The target was a 97-residue sequence listed as elongation factor Tu from Pseudomonadota. The binding site covered several of its strands and the neighbouring loops.

Target sequence: MHHIIATIHIADDVDEPKEKGVRSGYSPHHKFASVDFLVSGVHTYENDHLHYPGETLETRISFPSWEYFKDAVKPGDSFEVLELDRLVGYGKVERVL

The binder was an antibody Fv with a heavy chain (HC) and a light chain (LC).

Starting design: VH: QVQLQESGPGLVKPSQTLSLTCSFSGFSPGKTTPVAGWIRQPSGKGLEWLAHITTSGKTYYNPSLKSRLTISKDTSKNQVSLKITSVTAADTAVYFCARGRRRSWRPASWGQGTLVTVSS VL: DIQMTQSTSSLSASVGDRVTITCRASQSTILADNWYQQKPGKAVKLLIYWLSLQGSGVPSRFSGSGSGTDYTLTISSLQQEDFATYFCQQGYGKRLTFGQGTKLEIK

Structure prediction before any mutation:
Amino acid sequence: MHHIIATIHIADDVDEPKEKGVRSGYSPHHKFASVDFLVSGVHTYENDHLHYPGETLETRISFPSWEYFKDAVKPGDSFEVLELDRLVGYGKVERVL
Amino acid sequence: QVQLQESGPGLVKPSQTLSLTCSFSGFSPGKTTPVAGWIRQPSGKGLEWLAHITTSGKTYYNPSLKSRLTISKDTSKNQVSLKITSVTAADTAVYFCARGRRRSWRPASWGQGTLVTVSS
Amino acid sequence: DIQMTQSTSSLSASVGDRVTITCRASQSTILADNWYQQKPGKAVKLLIYWLSLQGSGVPSRFSGSGSGTDYTLTISSLQQEDFATYFCQQGYGKRLTFGQGTKLEIK
Repeated sequence: MHHIIATIHIADDVDEPKEKGVRSGYSPHHKFASVDFLVSGVHTYENDHLHYPGETLETRISFPSWEYFKDAVKPGDSFEVLELDRLVGYGKVERVL
Repeated sequence: QVQLQESGPGLVKPSQTLSLTCSFSGFSPGKTTPVAGWIRQPSGKGLEWLAHITTSGKTYYNPSLKSRLTISKDTSKNQVSLKITSVTAADTAVYFCARGRRRSWRPASWGQGTLVTVSS
Repeated sequence: DIQMTQSTSSLSASVGDRVTITCRASQSTILADNWYQQKPGKAVKLLIYWLSLQGSGVPSRFSGSGSGTDYTLTISSLQQEDFATYFCQQGYGKRLTFGQGTKLEIK
């Protein structure tokens, strides 16, 4: 069950870009400005190919902990995509499902 | 809380080299020097990015000034330095250092700035 | 290089007003637009980064948005402390460019 549809940009302007790429099933952390903690979510992209730094993708995201923070997330909100303190990308919430 | 402090000469004569140092304090021991860089503002004018240096030491320069700029860091002193060669009156400005967020260059935290005047 | 243009050099508004400051990029910079606040004698403050993310400690009345090459900073209810100059900025960590600034004056 997907909770949001987002636009994701895979960062290419950071020290450690995700050079090996990402594909559906990628499960990074997300930092929303309105949520005081990092939340894990599973990405589903439009296709099953690898995607690389510099790409912008329509992404469906499923959050195991959605019920604890769903009221704080609204369309138009931006967020960071992280692996611990490593910035991997950015997102914008297009729609809450 | 991380703080940034610019140090510079105040006054520099034309044709000389302007040297600036940004010192970082208040961050956790054992961390690498952050992504950091320099922006300047001539009196009454806008902001101009000059250069930045990444945690790995890669350097990026404003192409209109690149031949005159050198950015470097000293991780042991928690400092980032900028040199500008062959200065003219056009280099008179307030010089800010800034650091990025999450190891990317987004000038998130800025120093208060140091005025440098180029005059005979 | 992407150039950022703020066509309005100054604005006057009253406390409580909704204020919108605009910036135009020479080409699309989806998610890359940042906004800064500068007050005389104070450190420059990051307000909005990556289109609509708020910087640390930034009041909720500040929001950012953009479409195509047009980007906006909105202050939903202007406060006296919001007197400042506002700069847009575009670019990833390789090259950064700033708009010319918009000075906001409060009556």

Numbering is sequential along each chain, and residues without an HC or LC label belong to the target. All structures and changes in binding were computed, and none was measured in an experiment. The starting design could not be placed reliably on the target.

## Step 1: HC Arg106

With threonine in place of HC Arg106, in CDR-H3, the design was predicted to bind better, and the substitution was kept. The complex now had a defined arrangement, but the threonine made no lasting target contact, so its contacts did not explain the gain.

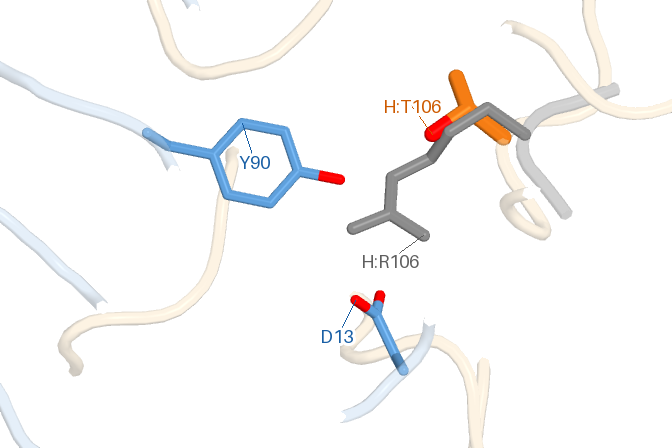
Threonine (orange) in place of HC Arg106 (gray), with target Asp13 and Tyr90 in blue. Each close-up shows one of several predicted models, with close polar atoms joined by dashes; the text goes by what most predictions agree on, which may be fewer bonds.

## Step 2: HC Val35

Serine in place of HC Val35, in CDR-H1, raised computed binding and was carried forward. Valine had only grazed Asp15, whereas serine hydrogen-bonded to it. A polar neighbour probably suited this carboxylate better, although packing on Asp15 and Leu87 was lost elsewhere.

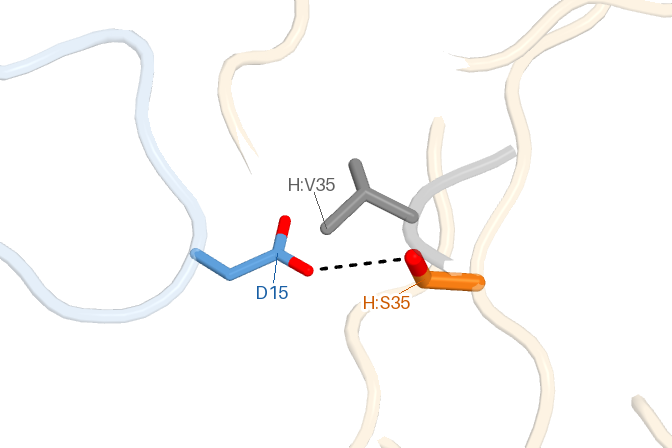
Serine in place of HC Val35 beside Asp15, with the old binder laid onto the new pose.

## Step 3: HC Thr55 and LC Leu53

Serine in place of HC Thr55 and tryptophan in place of LC Leu53 sent computed binding sharply down, leaving no reliable complex. In CDR-H2 the threonine had brushed Asp15, while in CDR-L2 the leucine had rested against Ala33 and Ser78. Tryptophan may have been too bulky, but neither substitution was tested alone.

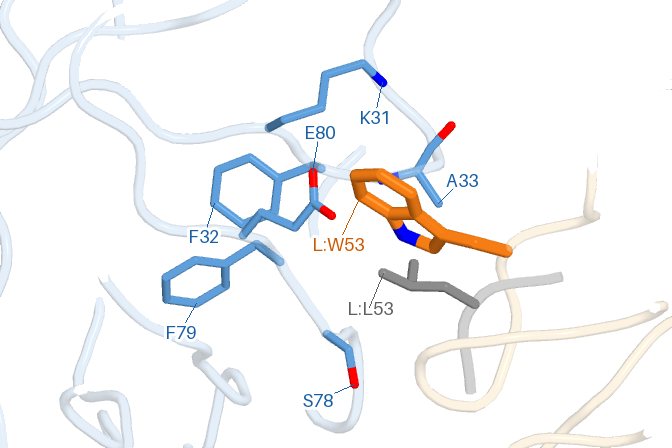
Tryptophan in place of LC Leu53, with Ala33, Ser78 and Glu80.

## Step 4: HC Arg102

Isoleucine in place of HC Arg102, in CDR-H3, gave a design predicted to bind far worse. Arginine had formed a salt bridge with Glu80 and lain against Leu82, and without it the binder's placement became uncertain. A shorter, purely hydrophobic side chain apparently could not fill both roles.

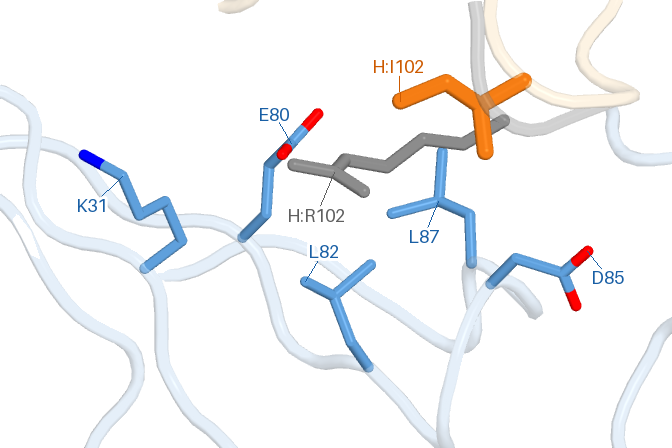
Isoleucine in place of HC Arg102, with Glu80, Leu82 and Leu87.

## Step 5: LC Ser52

Lysine in place of LC Ser52, in CDR-L2, left computed binding about the same and was not kept. A hydrogen bond to Ser78 gave way to a faint contact with Asp77, suggesting that the bond was dispensable.

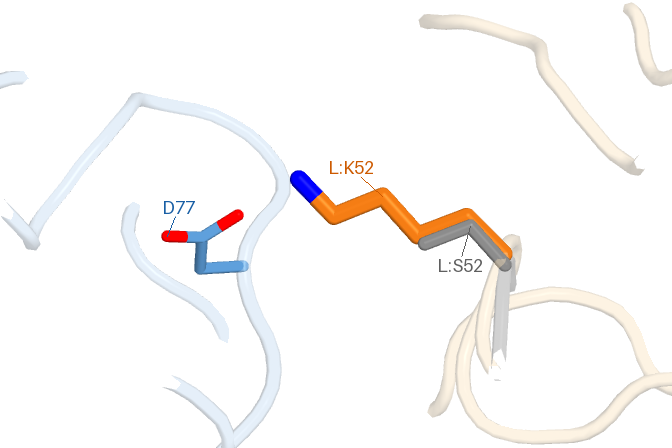
Lysine in place of LC Ser52 near Asp77, with the old binder laid onto the new pose.

## Step 6: LC Lys94

With asparagine in place of LC Lys94, in CDR-L3, computed binding hardly moved, and lysine stayed. A marginal contact with Asp12 became a hydrogen bond to its backbone, and other LC residues gained contacts with Thr7 and Gly91, all without evident benefit.

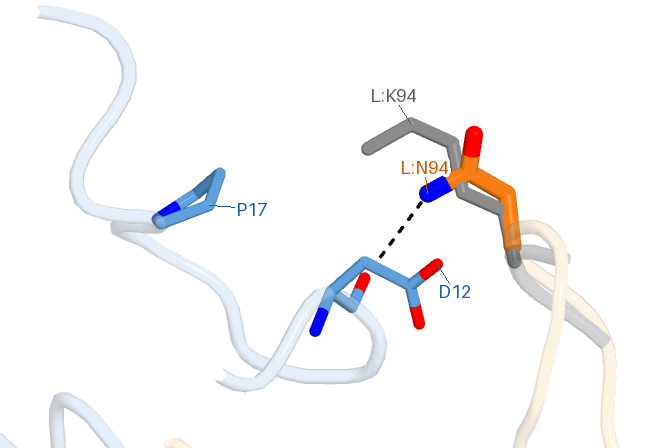
Asparagine in place of LC Lys94, with Asp12 and Pro17.

## Step 7: HC Ser104

Arginine in place of HC Ser104, in CDR-H3, lowered computed binding greatly. Serine had lightly touched Asp13, Val14 and Leu87, and the variant had no dependable bound structure. The space between these residues was probably too tight for a long side chain.

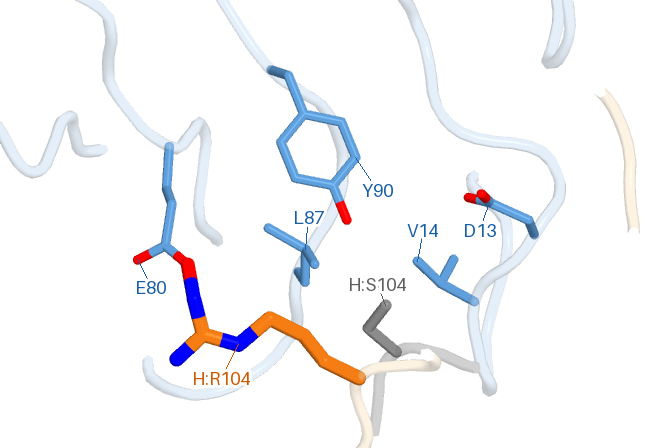
Arginine in place of HC Ser104, with Asp13, Val14 and Leu87.

## Step 8: LC Gly91

The variant with serine in place of LC Gly91, in CDR-L3, was predicted to bind better and became the best design so far. Glycine had scarcely reached Asp13, whereas serine packed against it and added a hydrogen bond, plausibly supplying a partner for the carboxylate. HC Arg102 also gained contact with Leu87, and LC Tyr49 with Glu80 and Tyr90.

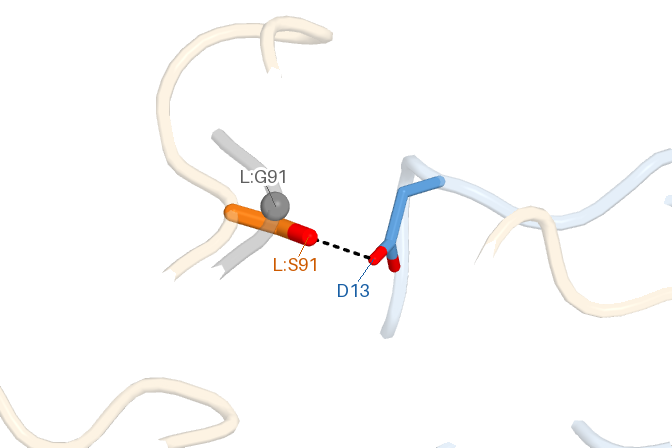
Serine in place of LC Gly91, with Asp13.

## Step 9: HC Ser104 and LC Trp50

With isoleucine in place of HC Ser104 and tyrosine in place of LC Trp50, computed binding fell steeply and no clear pose remained. The serine had skimmed Asp13, Val14, Leu87 and Tyr90. The CDR-L2 tryptophan had covered His9, Ser78, Tyr90 and Gly91, with hydrogen bonds to Ser78 and Gly91. Crowding at HC position 104 would fit step 7, but the two effects could not be separated.

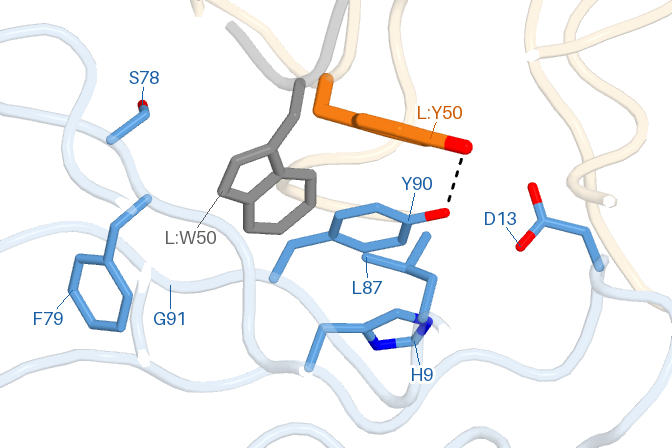
Tyrosine in place of LC Trp50, with His9, Ser78, Tyr90 and Gly91.

## Step 10: LC Lys94

Tyrosine in place of LC Lys94 brought computed binding down. Where lysine had just reached Asp12, tyrosine packed against it and hydrogen-bonded to it through its own backbone. Contacts with Val14 and Thr7 appeared elsewhere, while LC Tyr49 lost its bond to Glu80. These mixed changes offered no clear explanation.

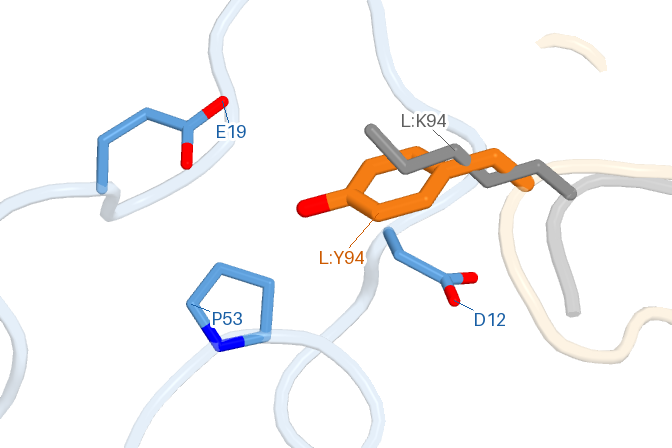
Tyrosine in place of LC Lys94, with Asp12, Glu19 and Pro53.

## Step 11: HC Arg103 and LC Leu31

Asparagine in place of HC Arg103 and serine in place of LC Leu31 made little difference to computed binding, and neither was retained. In CDR-H3, asparagine preserved the backbone bond and packing with Asp15, trading a salt bridge to Glu16 for contacts with Arg86 and Leu87. In CDR-L1, a slight contact with His9 disappeared. Gains and losses may have cancelled.

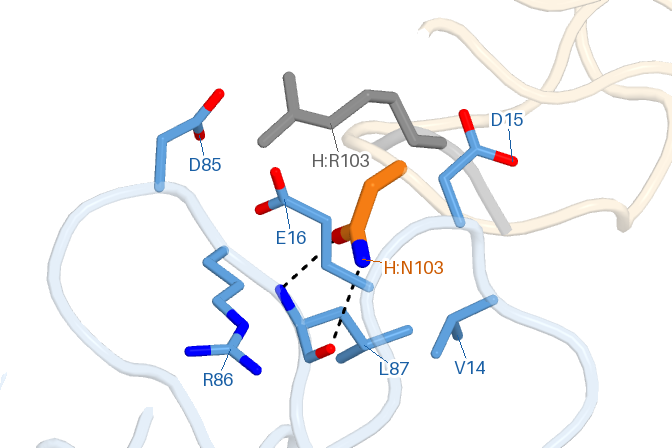
Asparagine in place of HC Arg103, with Asp15, Glu16, Arg86 and Leu87.

## Step 12: HC Ser104

Given tyrosine in place of HC Ser104, the design was predicted to bind much worse. The serine had sat loosely among Asp13, Val14, Leu87 and Tyr90, and the variant could not be positioned with confidence. An aromatic ring thus fared like arginine, pointing to size more than charge.

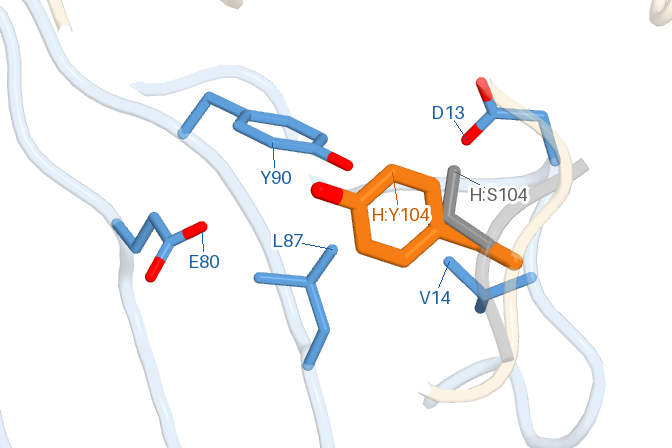
Tyrosine in place of HC Ser104, with Asp13, Val14, Leu87 and Tyr90.

## Step 13: HC Thr106 and LC Trp50

With arginine in place of HC Thr106 and threonine in place of LC Trp50, computed binding went up by a large margin, and both were carried forward. HC Thr106 had only brushed Asp13 and Tyr90, whereas the restored arginine packed against Asp13 and formed a salt bridge with it. LC Thr50 kept the backbone bond to Ser78 and the packing on Tyr90 but gave up His9 and Gly91. Elsewhere, hydrogen bonds formed to Val14, Asp15 and Thr56, while LC Tyr49 lost Glu80 and Tyr90.

Since threonine had outperformed this arginine in step 1, its value apparently depended on its surroundings. Removing the tryptophan may have made room for it, although no variant tested this directly.

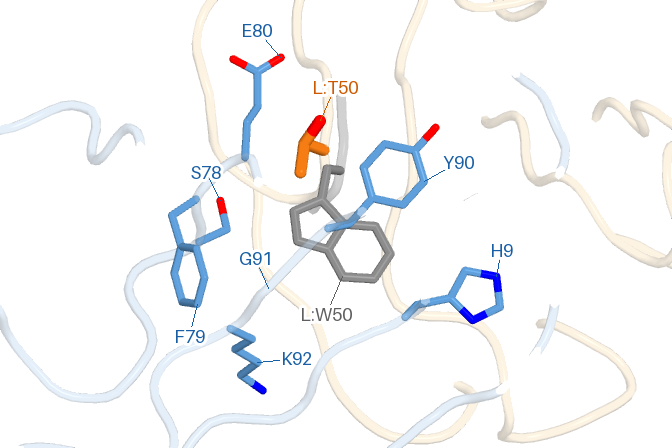
Threonine in place of LC Trp50, with His9, Ser78, Tyr90 and Gly91.

## Step 14: HC Arg101

With histidine in place of HC Arg101, in CDR-H3, the variant was predicted to bind worse than the best design so far. A salt bridge with Glu80 was lost, and histidine made no stable contact, probably because it is shorter and mostly uncharged.

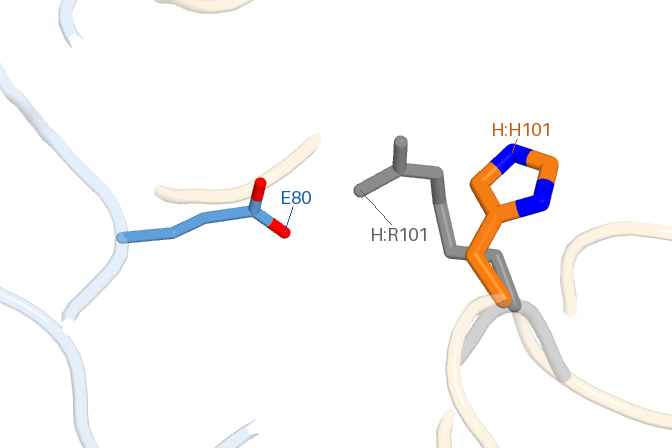
Histidine in place of HC Arg101, with Glu80.

## Step 15: HC Ser35 and LC Leu51

Leucine in place of HC Ser35 and isoleucine in place of LC Leu51 reduced computed binding. The hydrogen bond to Asp15 became nonpolar packing, a likely mismatch for a carboxylate. In CDR-L2, packing on Ser78 and Lys92 dwindled to a light touch on Ser78. HC Arg102 also lost its salt bridge to Glu80. Either substitution could have been responsible.

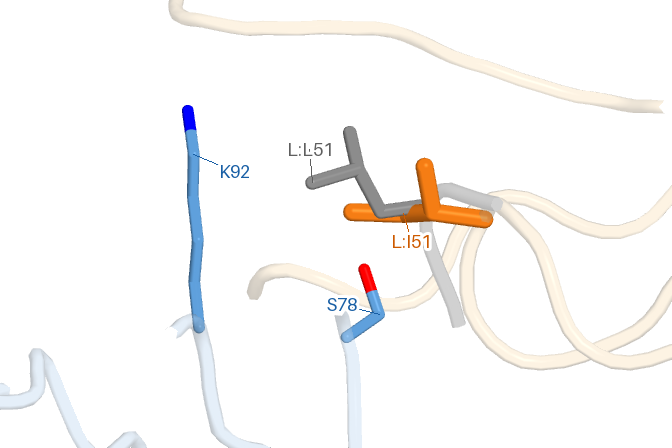
Isoleucine in place of LC Leu51, with Ser78 and Lys92.

## Step 16: HC Arg102 and LC Leu31

Serine in place of HC Arg102 and glutamate in place of LC Leu31 drove computed binding far down, with no trustworthy complex. The arginine had engaged Glu80, Leu82 and Leu87, and the leucine had nestled among Thr7, His9, Tyr90, Gly91 and Lys92. Losing the arginine may have sufficed, as in step 4, though a charge in the leucine's packed position could have contributed.

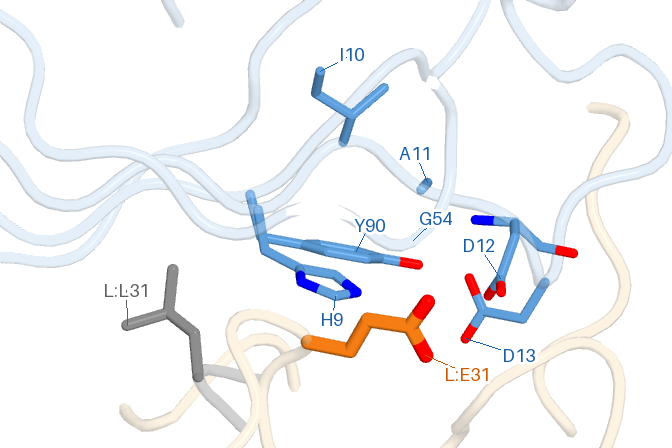
Glutamate in place of LC Leu31, laid onto the earlier design's pose, with His9, Asp12, Asp13 and Tyr90.

## Step 17: HC Ser35

Arginine in place of HC Ser35 left computed binding essentially level, and serine was retained. The hydrogen bond to Asp15 shrank to a glancing contact. Polarity at this position may therefore have mattered more than that particular bond.

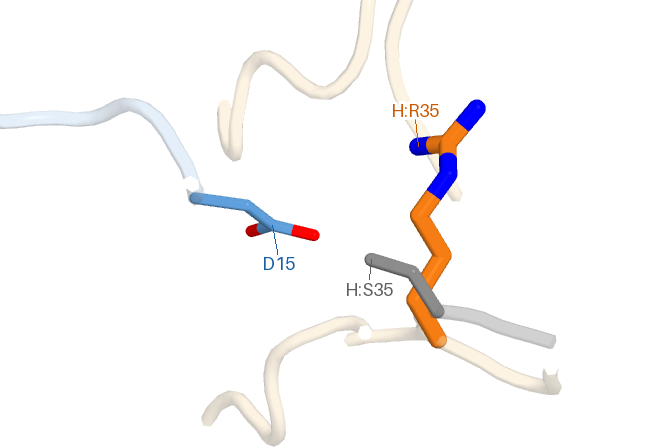
Arginine in place of HC Ser35, with Asp15.

## Step 18: LC Gly93

Tyrosine in place of LC Gly93, in CDR-L3, had no appreciable effect on computed binding and was not adopted. A faint contact with Asp12 became a hydrogen bond from the tyrosine's backbone, while the ring found no steady partner.

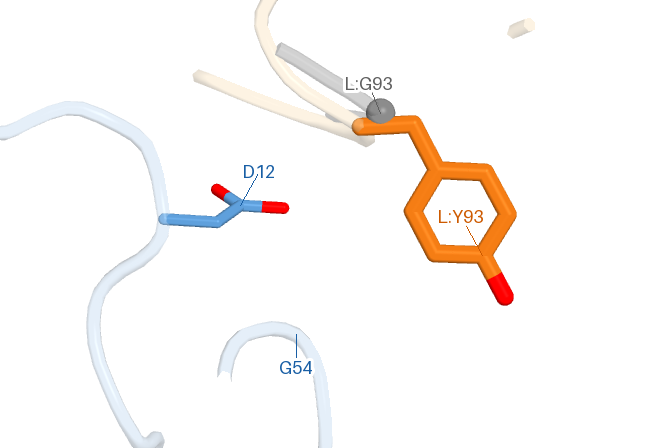
Tyrosine in place of LC Gly93, with Asp12 and Gly54.

## Final design and interface preferences

The best design overall came from step 13 and was predicted to bind far better than the start, with a confidently modelled interface. It differed from the start at HC Ser35, LC Thr50 and LC Ser91.

Final design: VH: QVQLQESGPGLVKPSQTLSLTCSFSGFSPGKTTPSAGWIRQPSGKGLEWLAHITTSGKTYYNPSLKSRLTISKDTSKNQVSLKITSVTAADTAVYFCARGRRRSWRPASWGQGTLVTVSS VL: DIQMTQSTSSLSASVGDRVTITCRASQSTILADNWYQQKPGKAVKLLIYTLSLQGSGVPSRFSGSGSGTDYTLTISSLQQEDFATYFCQQSYGKRLTFGQGTKLEIK

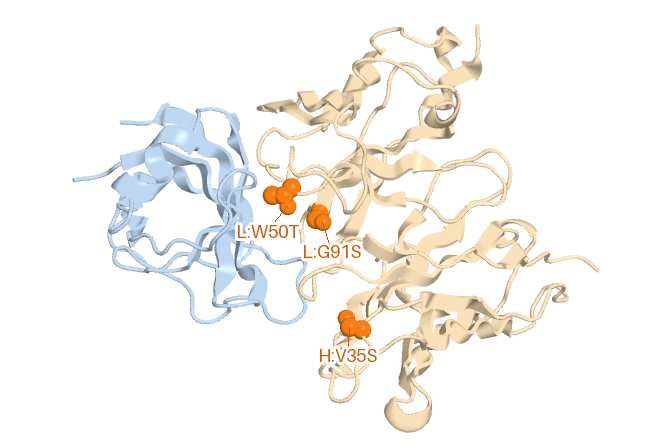
The final complex, with the target pale blue, the binder pale orange and side chains that differ from the start as orange spheres.

The predictions favored positive charges and hydrogen-bond donors facing the target's acidic residues. HC Arg101 and HC Arg102 paired with Glu80, LC Ser91 and HC Arg106 met Asp13, and a polar residue at HC position 35 suited Asp15. HC Arg103 and HC Trp105 held the same acidic loop through backbone hydrogen bonds. On the strands, LC Leu31, LC Thr50 and LC Leu51 supplied uncharged packing, though LC Thr50 and HC Arg106 were supported only as a pair.

The predictions disfavored enlarging HC Ser104 or replacing either arginine at Glu80, above all HC Arg102. Extra contacts with Asp12 brought no predicted gain, and tyrosine at LC position 94 was best avoided.